Mutating a minibinder against a two component regulator propeller

The binder covered a surface of strands and loops on a two component regulator propeller from the Terrabacteria group. Tryptophans and tyrosines lined much of it, with acidic and polar residues alongside. The binder, 66 residues long, presented two helices and the loop between them. Every structure and outcome here was computed rather than measured, and real binding may differ.

Target sequence, possibly one domain of the protein: MTESPLARQPTHYLTRNALRVVFNQYLQAEDDIPTISWETITTREGLPHNWIYDLFQDSHSRIWVGTWGGGLACYQSGNWRVFTTKNGLHSNEVTCIREDSAGKIWIATDNGLNVMDGDRITDAGLFGKSLLTIAFDQVGTLWTGCWRAAQSGGGLIRFIGGAWETFTTQDNLPGLEILKVFSDSQGRIWIGTYEQGVGAGVGCYDGHHWQKYTSRDGLVNDCVYSMFEDPSGNMWFGTIGGVSIYDAKTWHSLTVSDGLIDNRVYSMLIDSHKKMWFGTEGGISRFDGQKWISYTKKDGLVENLVRTIIETSEGNLWFGTYPYARGLGGISIAGYQSIKSLPDRVLDLLPEPPAPPKLLPGDGIGPETQEN

Starting binder: DEEFEKEFERVKRKKYRLQLKLIFKIYIPDPDDEDDSEEVTEADYERHAELKKKYIALEKIREERE

Predicted starting complex, target first:
């Protein structure tokens, strides 16, 4: 019997050694697997649309939801507020929500940029541009990007010196269509790009020059949807072909051969319990440094396609989903911290999943065919 | 009113399916488009641009009717 290299052996061997070092620094393996309680939020509970582009919790613990076709929603203390084009949004397709250092909420739409100051939504420029992403860098500069720059204008855009400045492939970007912008702790700007609808890899701007990284350099796939910086300063890239990790010297990868449920990774998070979470087209994967656990609709997830993940200040994980085929979509919430903090007598009163949160649906919940 | 809402939903659905294909590489077949395929083409981007323009115009009309 000949031993052949498995598809995972270079990735698994390097990943196990390198990821064990990284994971042991920041991840905490569990002796037991905690029970997860699942809750679901859909339009029935007051969500304005079940197709979730983005989830963001601001510094006031408000949870902002960007939807396709229902506008912007804000959840706080069991109540939904809904904002649409009637309230000044450029579009009811809200793709990204971020908070600046002054506490203002910035809203990317497929038709330009808005900003909210208090309860008032106003124009923030870039009208007509399809924006997928917002980031603020270490000095507070706003960065955004267009995914159809060649036909609608744009590319990578920043607001500096009172004006919008645009970067294109003439400035050495890997591609003109910007899927994600990320600002790291060293003040570098990372972008995931397409060029004419084809994944074009990652760009990195150091304030002077752009570096390009592609599959030729070790990136597992050129279609990059998500990025984050781990506490050790390594860059992580969620791609259609798995996850890449760059430690500034070497590329490592994680794929389904390592335990991931699906290679199409849209979101990634290290939670406050030191567990790594991956939102994928096929469900959610959780890694604790030793064990992989995956969750799908069979386990209580509302939809397998998970676009975005946040951990709330209350310690719950929120998963924004897209309906696929005949799916419903909406938000799934994983909450297991409340079980750990309850006395034994109270646990006897919670043998079933908690009821969905009571929501006060706003009269301004936009009309949707799914809701009619 | 029914003719308008039918057209609005048709345009909205077509725009959405192209966005999934072009941005996320998720192909959901469109039974009303005989030229539809899994392959991403420049024509897909042109169709998306036209649908986006039409969607925005219809959305404004819908707001005014309220």
């Amino acid at each position: 019997m000949t031993e052949s290299p498995l598809a995972r052996q270079p990735t698994h061997y390097l990943t196990r050694n390198a990821l064990r070092v990284v994971f042991n620094q920041y991840l905490q393996a569990e002796d037991d697997i905690p029970t997860i309680s699942w809750e679901t939020i859909t339009t029935r509970e007051g969500l304005p649309h079940n197709w979730i582009y983005d989830l963001f919790q601001d510094s006031h613990s408000r949870i902002w939801v960007g939807t396709w076709g229902g506008g912007l929603a804000c959840y706080q203390s069991g109540n939904w507020r809904v904002f649409t084009t009637k309230n000044g949004l450029h579009s009811n397709e809200v793709t990204c929500i971020r908070e600046d250092s002054a506490g203002k909420i910035w809203i990317a739409t497929d038709n330009g940029l808005n900003v909210m100051d208090g309860d008032r939504i106003t124009d923030a420029g870039l009208f007509g541009k399809s924006l997928l992403t917002i980031a603020f860098d270490q000095v507070g500069t706003l960065w955004t990007g267009c995914w159809r720059a060649a036909q609608s204008g744009g590319g990578l855009i920043r607001f500096i010196g009172g004006a919008w400045e645009t970067f294109t492939t003439q400035d050495n970007l890997p591609g003109l269509e910007i899927l994600k912008v990320f600002s790291d702790s060293q003040g570098r700007i990372w972008i995931g790009t397409y060029e004419q609808g084809v994944g074009a890899g990652v760009g990195c701007y150091d304030g002077h020059h752009w570096q390009k990284y592609t599959s030729r350099d070790g990136l597992v796939n050129d279609c990059v949807y998500s990025m984050f910086e781990d506490p050790s300063g390594n860059m992580w890239f969620g791609t259609i072909g798995g996850v890449s990790i760059y430690d500034a010297k070497t590329w490592h990868s994680l794929t389904v051969s390592d335990g991931l449920i699906d290679n199409r990774v849209y979101s990634m998070l290290i939670d406050s319990h030191k567990k790594m979470w991956f939102g994928t087209e096929g469900g959610i994967s959780r890694f604790d440094g030793q064990k992989w656990i995956s969750y799908t609709k069979k386990d209580g997830l509302v939809e397998n396609l998970v676009r975005t993940i946040i951990e709330t200040s209350e310690g719950n994980l929120w998963f924004g989903t897209y309906p696929y085929a005949r799916g419903l979509g909406g938000i799934s919430i994983a909450g297991y911290q409340s079980i750990k903090s309850l006395p034994d007598r109270v646990l006897d009163l919670l043998p079933e999943p908690p009821a969905p949160p009571k929501l006060l649906p706003g009269d301004g919940i936009g009309p949707e065919t799914q809701e009619n | 009113d029914e003719e308008f809402e039918k057209e609005f939903e048709r345009v909205k659905r077509k725009k959405y399916r192209l966005q999934l294909k072009l941005i996320f590489k998720i192909y959901i077949p469109d039974p009303d488009d005989e030229d539809d395929s899994e392959e991403v083409t420049e024509a897909d981007y042109e169709r998306h641009a036209e649908l986006k323009k039409k969607y925005i115009a219809l959305e404004k009309i819908r707001e005014e009717r309220e």

At the start, the binder's first helix lay across the target's Trp51, Trp68 and Trp147, and the following loop reached Tyr194, Ile240 and Tyr324. The second helix ran from the target's Arg148 to its Lys86. Each design was made from the best so far, the incumbent, and compared with it.

L20D/I23M/K52N vs. the incumbent: predicted to be far weaker. In the first helix, Leu20 had rested against the target's Trp51 and Tyr322, and Ile23 against its Leu132 and Trp147. Lys52, in the second helix, had hydrogen bonded to the target's Ser130 and Asp110 backbone. The variant could not be placed reliably. A carboxylate among aromatic rings was a plausible cost, though no mutation was isolated.

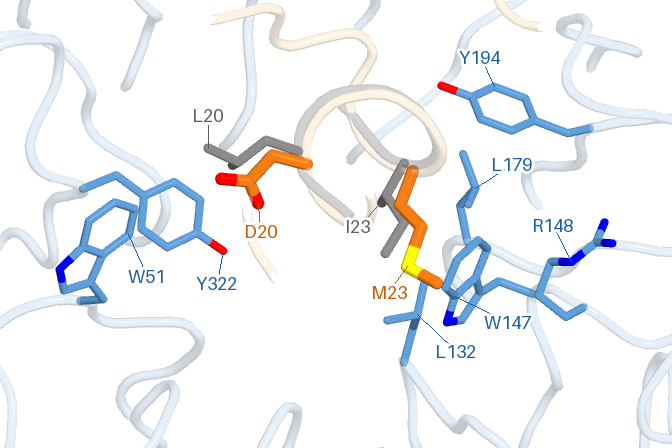
I23M and L20D laid onto the earlier pose near the target's Trp51, Leu132, Trp147 and Tyr322, with old side chains gray, new ones orange and target residues blue. The close-ups each come from a single predicted structure, whose polar contacts are dashed; the text counts only contacts that most of the models share.

For the K52D/E63D variant, we'd expect binding to be much weaker than the incumbent's. Again no dependable pose emerged. Aspartate could not donate Lys52's hydrogen bonds and would bring negative charge toward the target's Asp110. Shortening Glu63, late in the second helix, may also have cost its hold on the target's Thr85 and Lys86.

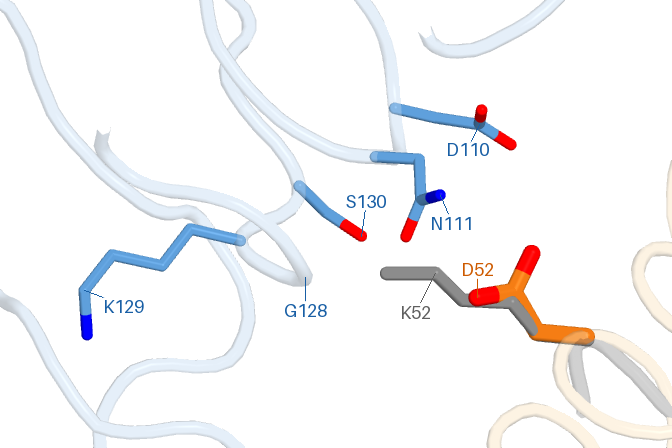
K52D laid onto the earlier pose beside the target's Asp110, Asn111 and Ser130.

Owing to K15H, the modelled complex weakened. Lys15, in the first helix, had formed salt bridges with the target's Glu93 and Asp110, whereas histidine only hydrogen bonded to Glu93. That acidic pair seemed better served by a long, positive side chain than by a short, mostly neutral ring.

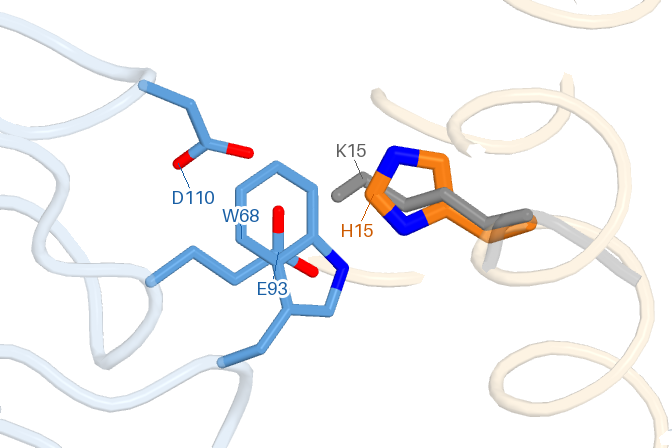
K15H with the target's Trp68, Glu93 and Asp110.

I23W/K25L was likely, relative to the incumbent, highly detrimental to binding, and its placement was uncertain. Tryptophan may have been too bulky for Ile23's spot against the target's Leu132 and Trp147. In the loop, leucine removed the amine from Lys25, which had lain along the target's Tyr194 and Ile240 and hydrogen bonded to its Gly197 backbone. Either could have been responsible.

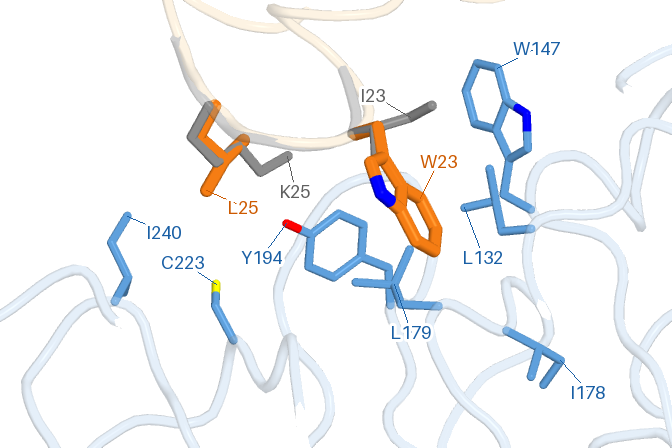
I23W and K25L laid onto the earlier pose among the target's Leu132, Trp147, Tyr194 and Ile240.

Y16I/Q19K/H48Y vs. the incumbent: predicted to be stronger. In the first helix, Ile16 kept the tyrosine's contact with the target's Trp51 and Trp68. Gln19 had hydrogen bonded to the target's Tyr53 and Glu93; Lys19 instead formed salt bridges with Glu93 and Asp110, its chain touching Trp68 and Trp147. In the second helix, Tyr48 stayed against Trp147, as histidine had, and added a hydrogen bond to Asp110. Better pairing with the acidic patch plausibly helped, but the credit could not be divided. All three were carried forward.

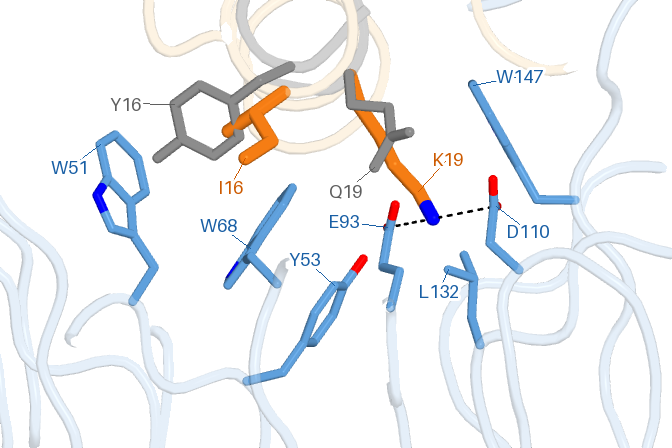
Q19K and Y16I with the target's Trp51, Trp68, Glu93, Asp110 and Trp147.

For the E42L variant, we'd expect binding on par with the incumbent's. Glu42, in the second helix, had formed a salt bridge with the target's Arg148, while leucine only grazed the target's Ala150. The bridge appeared dispensable, or was offset by a new hydrogen bond from the binder's Lys19 to the target's Tyr53. The incumbent stayed.

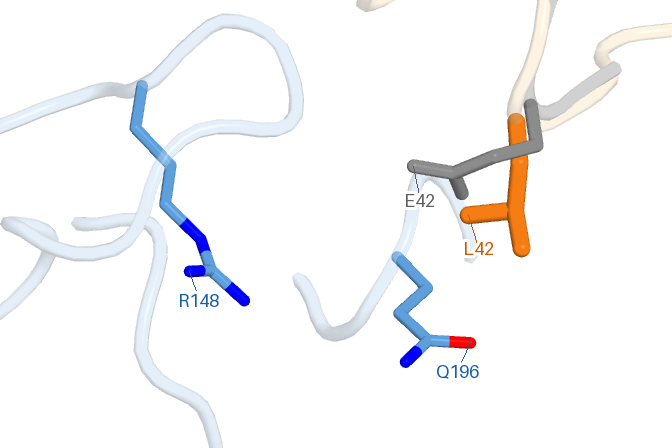
E42L near the target's Arg148 and Gln196.

Owing to K12W/E46K, the modelled complex strengthened. Lys12, in the first helix, had only brushed the target's His49 and Gly69. Tryptophan settled against the target's His49, Trp51, Trp68 and Pro361 and hydrogen bonded to the Trp68 backbone, a good match for an aromatic patch. Position 46, in the second helix, went from slight contact to nothing steady. The binder's Arg13 also gained a salt bridge to Asp363 in the target's tail, while its Lys15 lost the one to Asp110. Trp12 was the likelier contributor, though never tested alone, and both mutations were kept.

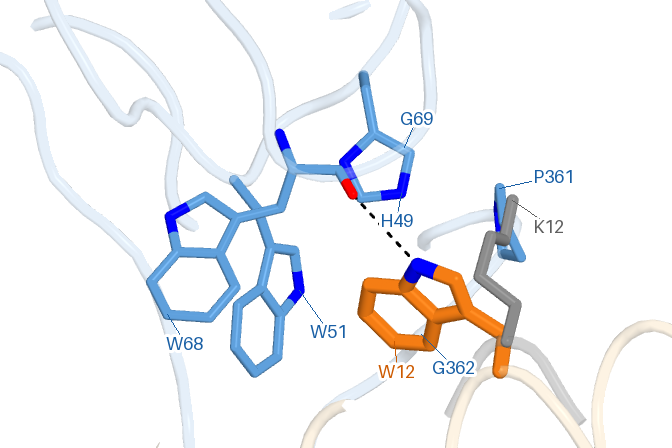
K12W with the target's His49, Trp51, Trp68 and Pro361.

R13H/K15M/I28L was likely, relative to the incumbent, very damaging to binding. The pose shifted. His13 lost arginine's hold on the target's Asp363 and Ile365, and Met15 gave up the salt bridge to the target's Glu93. In the loop, Leu28 kept isoleucine's contact with the target's Tyr324 but not with Ile365. Lost charge pairing was a reasonable suspect, consistent with K15H.

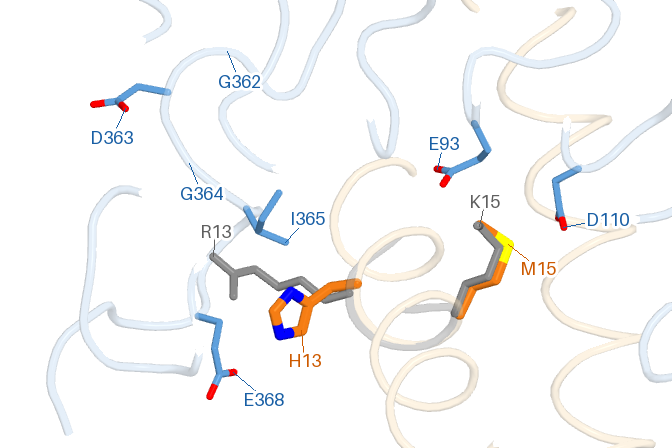
R13H and K15M with the target's Glu93, Asp110, Asp363 and Ile365.

E64A vs. the incumbent: predicted to be stronger. Neither residue at this position, near the end of the second helix, touched the target steadily, so direct contacts did not explain the gain. Elsewhere, the binder's Lys15 regained its bridge to the target's Asp110, while Arg13 lost its bridge to Asp363. Alanine's preference for helices may have helped indirectly. This design became the incumbent.

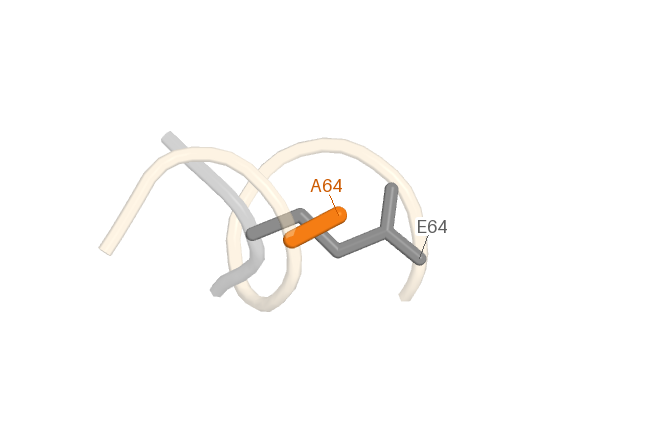
E64A, with no target residue close enough to be drawn.

For the K25Y/Y45N/E66Q variant, we'd expect binding to be weaker than the incumbent's. Tyr25 kept a hydrogen bond to the target's Gly197 backbone and reached Gly199 and Cys223, but left Tyr194. Tyr45, in the second helix, had lain against the target's Trp147 and Arg148 and hydrogen bonded to Glu177 and the Gly197 backbone. The small asparagine touched only Ala149, the most conspicuous loss. The binder's terminal residue 66 remained marginal at the target's Lys86.

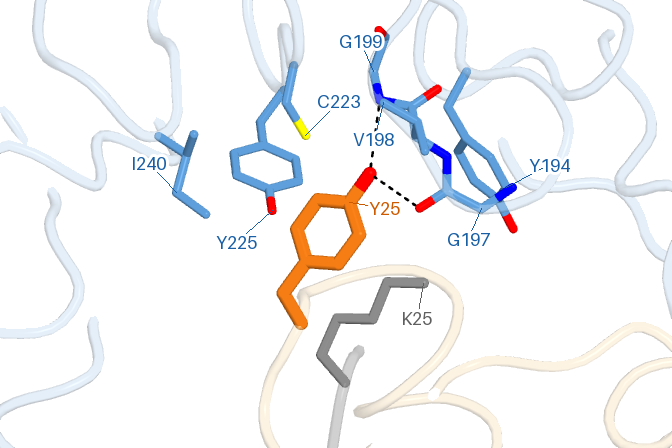
K25Y with the target's Tyr194, Gly197, Gly199, Cys223 and Ile240.

Owing to Y48F/E66D, the modelled complex weakened sharply. Phe48 still leaned on the target's Trp147 but lacked the hydroxyl that had bonded to Asp110. Asp66 gained a salt bridge with the target's Lys86, while the binder's Ile23, Ile26 and Lys52 each lost contacts. The missing hydroxyl was the more obvious cause, although it was not isolated.

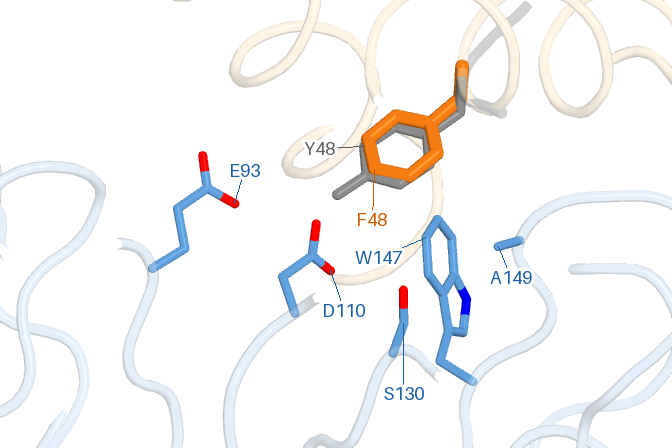
Y48F with the target's Asp110, Ser130 and Trp147.

F24M was likely, relative to the incumbent, neutral for binding. Phe24, at the end of the first helix, had sat among the target's Trp68, Tyr225, Tyr266 and Arg307. In a shifted pose, methionine touched Tyr266 and Tyr322 and kept the backbone hydrogen bond to Tyr225. A flexible hydrophobic chain could apparently stand in for the ring, but the incumbent was retained.

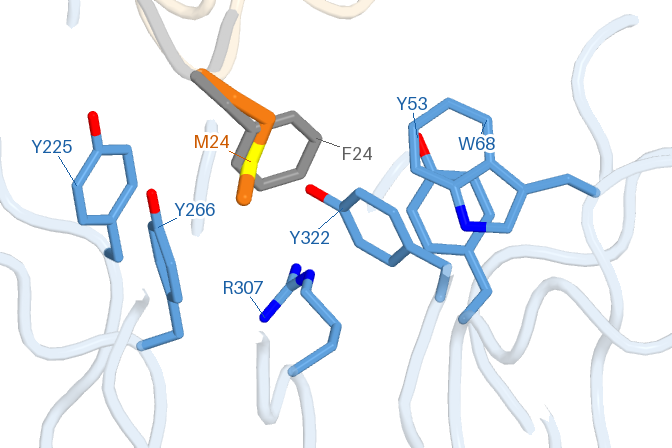
F24M among the target's Trp68, Tyr225, Tyr266, Arg307 and Tyr322.

Y45W vs. the incumbent: predicted to be far weaker. Tryptophan still touched the target's Trp147, Arg148 and Glu177, and reached Gln196, but lost tyrosine's hydrogen bonds to Glu177 and the Gly197 backbone. The binder's Ile23 also lost its backbone bond to the target's Tyr225. Taken with the asparagine variant, this suggested that the site favored tyrosine's particular combination of ring size and hydroxyl placement.

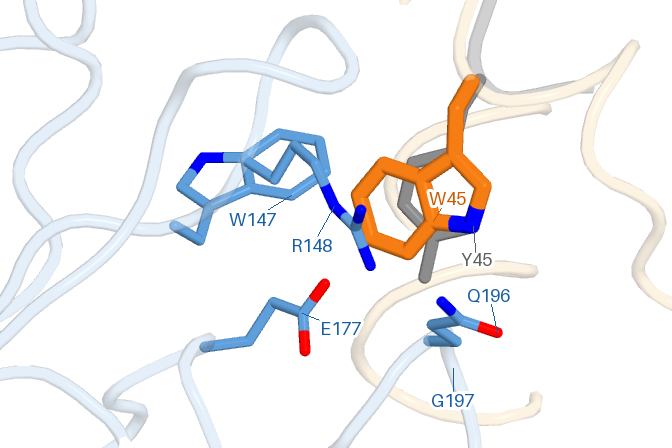
Y45W with the target's Trp147, Arg148, Glu177, Gln196 and Gly197.

For the K25R/E42D variant, we'd expect weaker binding than the incumbent's. Arg25 reproduced lysine's contacts with the target's Tyr194, Ile240 and Gly197, and Asp42 kept the salt bridge to Arg148. The binder's distant Glu63 slipped off the target's Thr85, but the contacts offered no clear explanation.

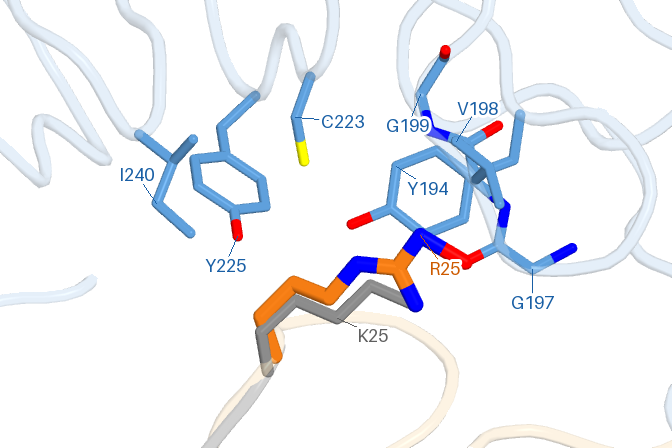
K25R with the target's Tyr194, Gly197 and Ile240.

Owing to I28M/I56L, the complex was predicted to weaken severely, with no trustworthy pose. Ile28 had rested on the target's Tyr324, and Ile56, in the second helix, on its Asn111. Both replacements stayed hydrophobic but removed branching next to the backbone. Side-chain shape may have mattered to the interface or to the binder's own fold.

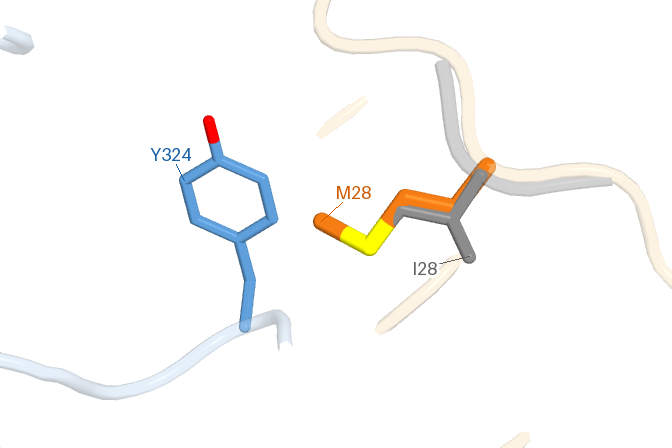
I28M laid onto the earlier pose beside the target's Tyr324.

L22F/Y55F/E66Y was likely, relative to the incumbent, detrimental to binding. Phe22, in the first helix, touched the target's Trp147 as leucine had. Phe55, in the second, lost tyrosine's faint contact with the target's Gly69 and Asn92, and Tyr66 only skimmed Lys86. The pose shifted, and the binder's Tyr45 left the target's Trp147 and Gly197 for Gln196. Crowding by the larger Phe22 was one possible cause.

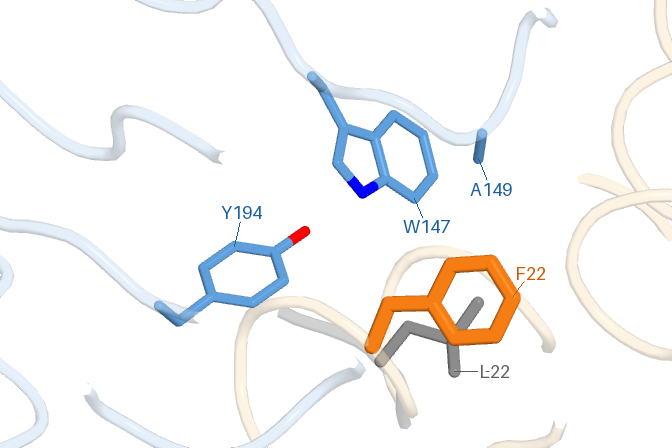
L22F with the target's Trp147, Ala149 and Tyr194.

The best design overall carried K12W/Y16I/Q19K/E46K/H48Y/E64A. It was predicted to bind far better than the start, with a confidently modelled interface.

Final binder: DEEFEKEFERVWRKKIRLKLKLIFKIYIPDPDDEDDSEEVTEADYKRYAELKKKYIALEKIREARE

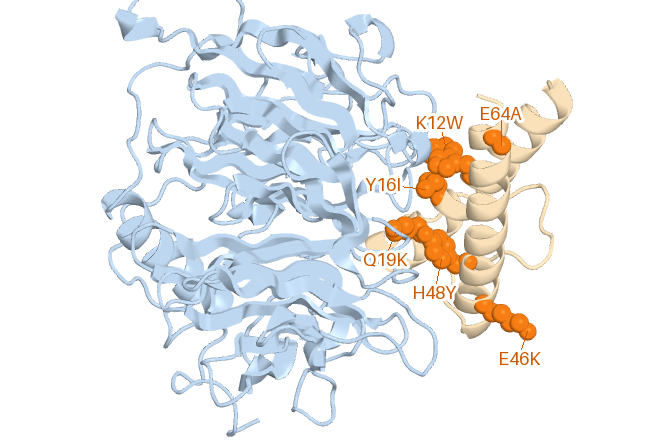
The whole final complex, with the target pale blue, the binder pale orange and the side chains that differ from the start as orange spheres.

The predictions favored a binder that covered the target's aromatic surface and answered its acidic patch. Binder Trp12, Ile16 and Leu20 covered the target's Trp51 and Trp68, while Leu22 and Ile23 met Trp147. Position 24 accepted phenylalanine or methionine among the target's tyrosines, and isoleucines at 26 and 28 rested on Tyr324. The target's Glu93 and Asp110 were best matched by lysines at binder positions 15 and 19, supported by the Tyr48 hydroxyl and by Lys52 at the Asp110 backbone. Position 45 favored tyrosine, bonded to the target's Glu177 and Gly197, and no design replacing Lys25 matched its incumbent. The Glu42 salt bridge looked optional, and alanine was favored at 64, away from the interface.

The clearest things to avoid, each tested alone, were histidine at 15 and tryptophan at 45. Combined mutations also argued, less directly, against acids at 20 or 52, extra bulk at 22 or 23, removing the hydroxyl at 48, and assuming that a similar side chain could replace Ile28 or Ile56.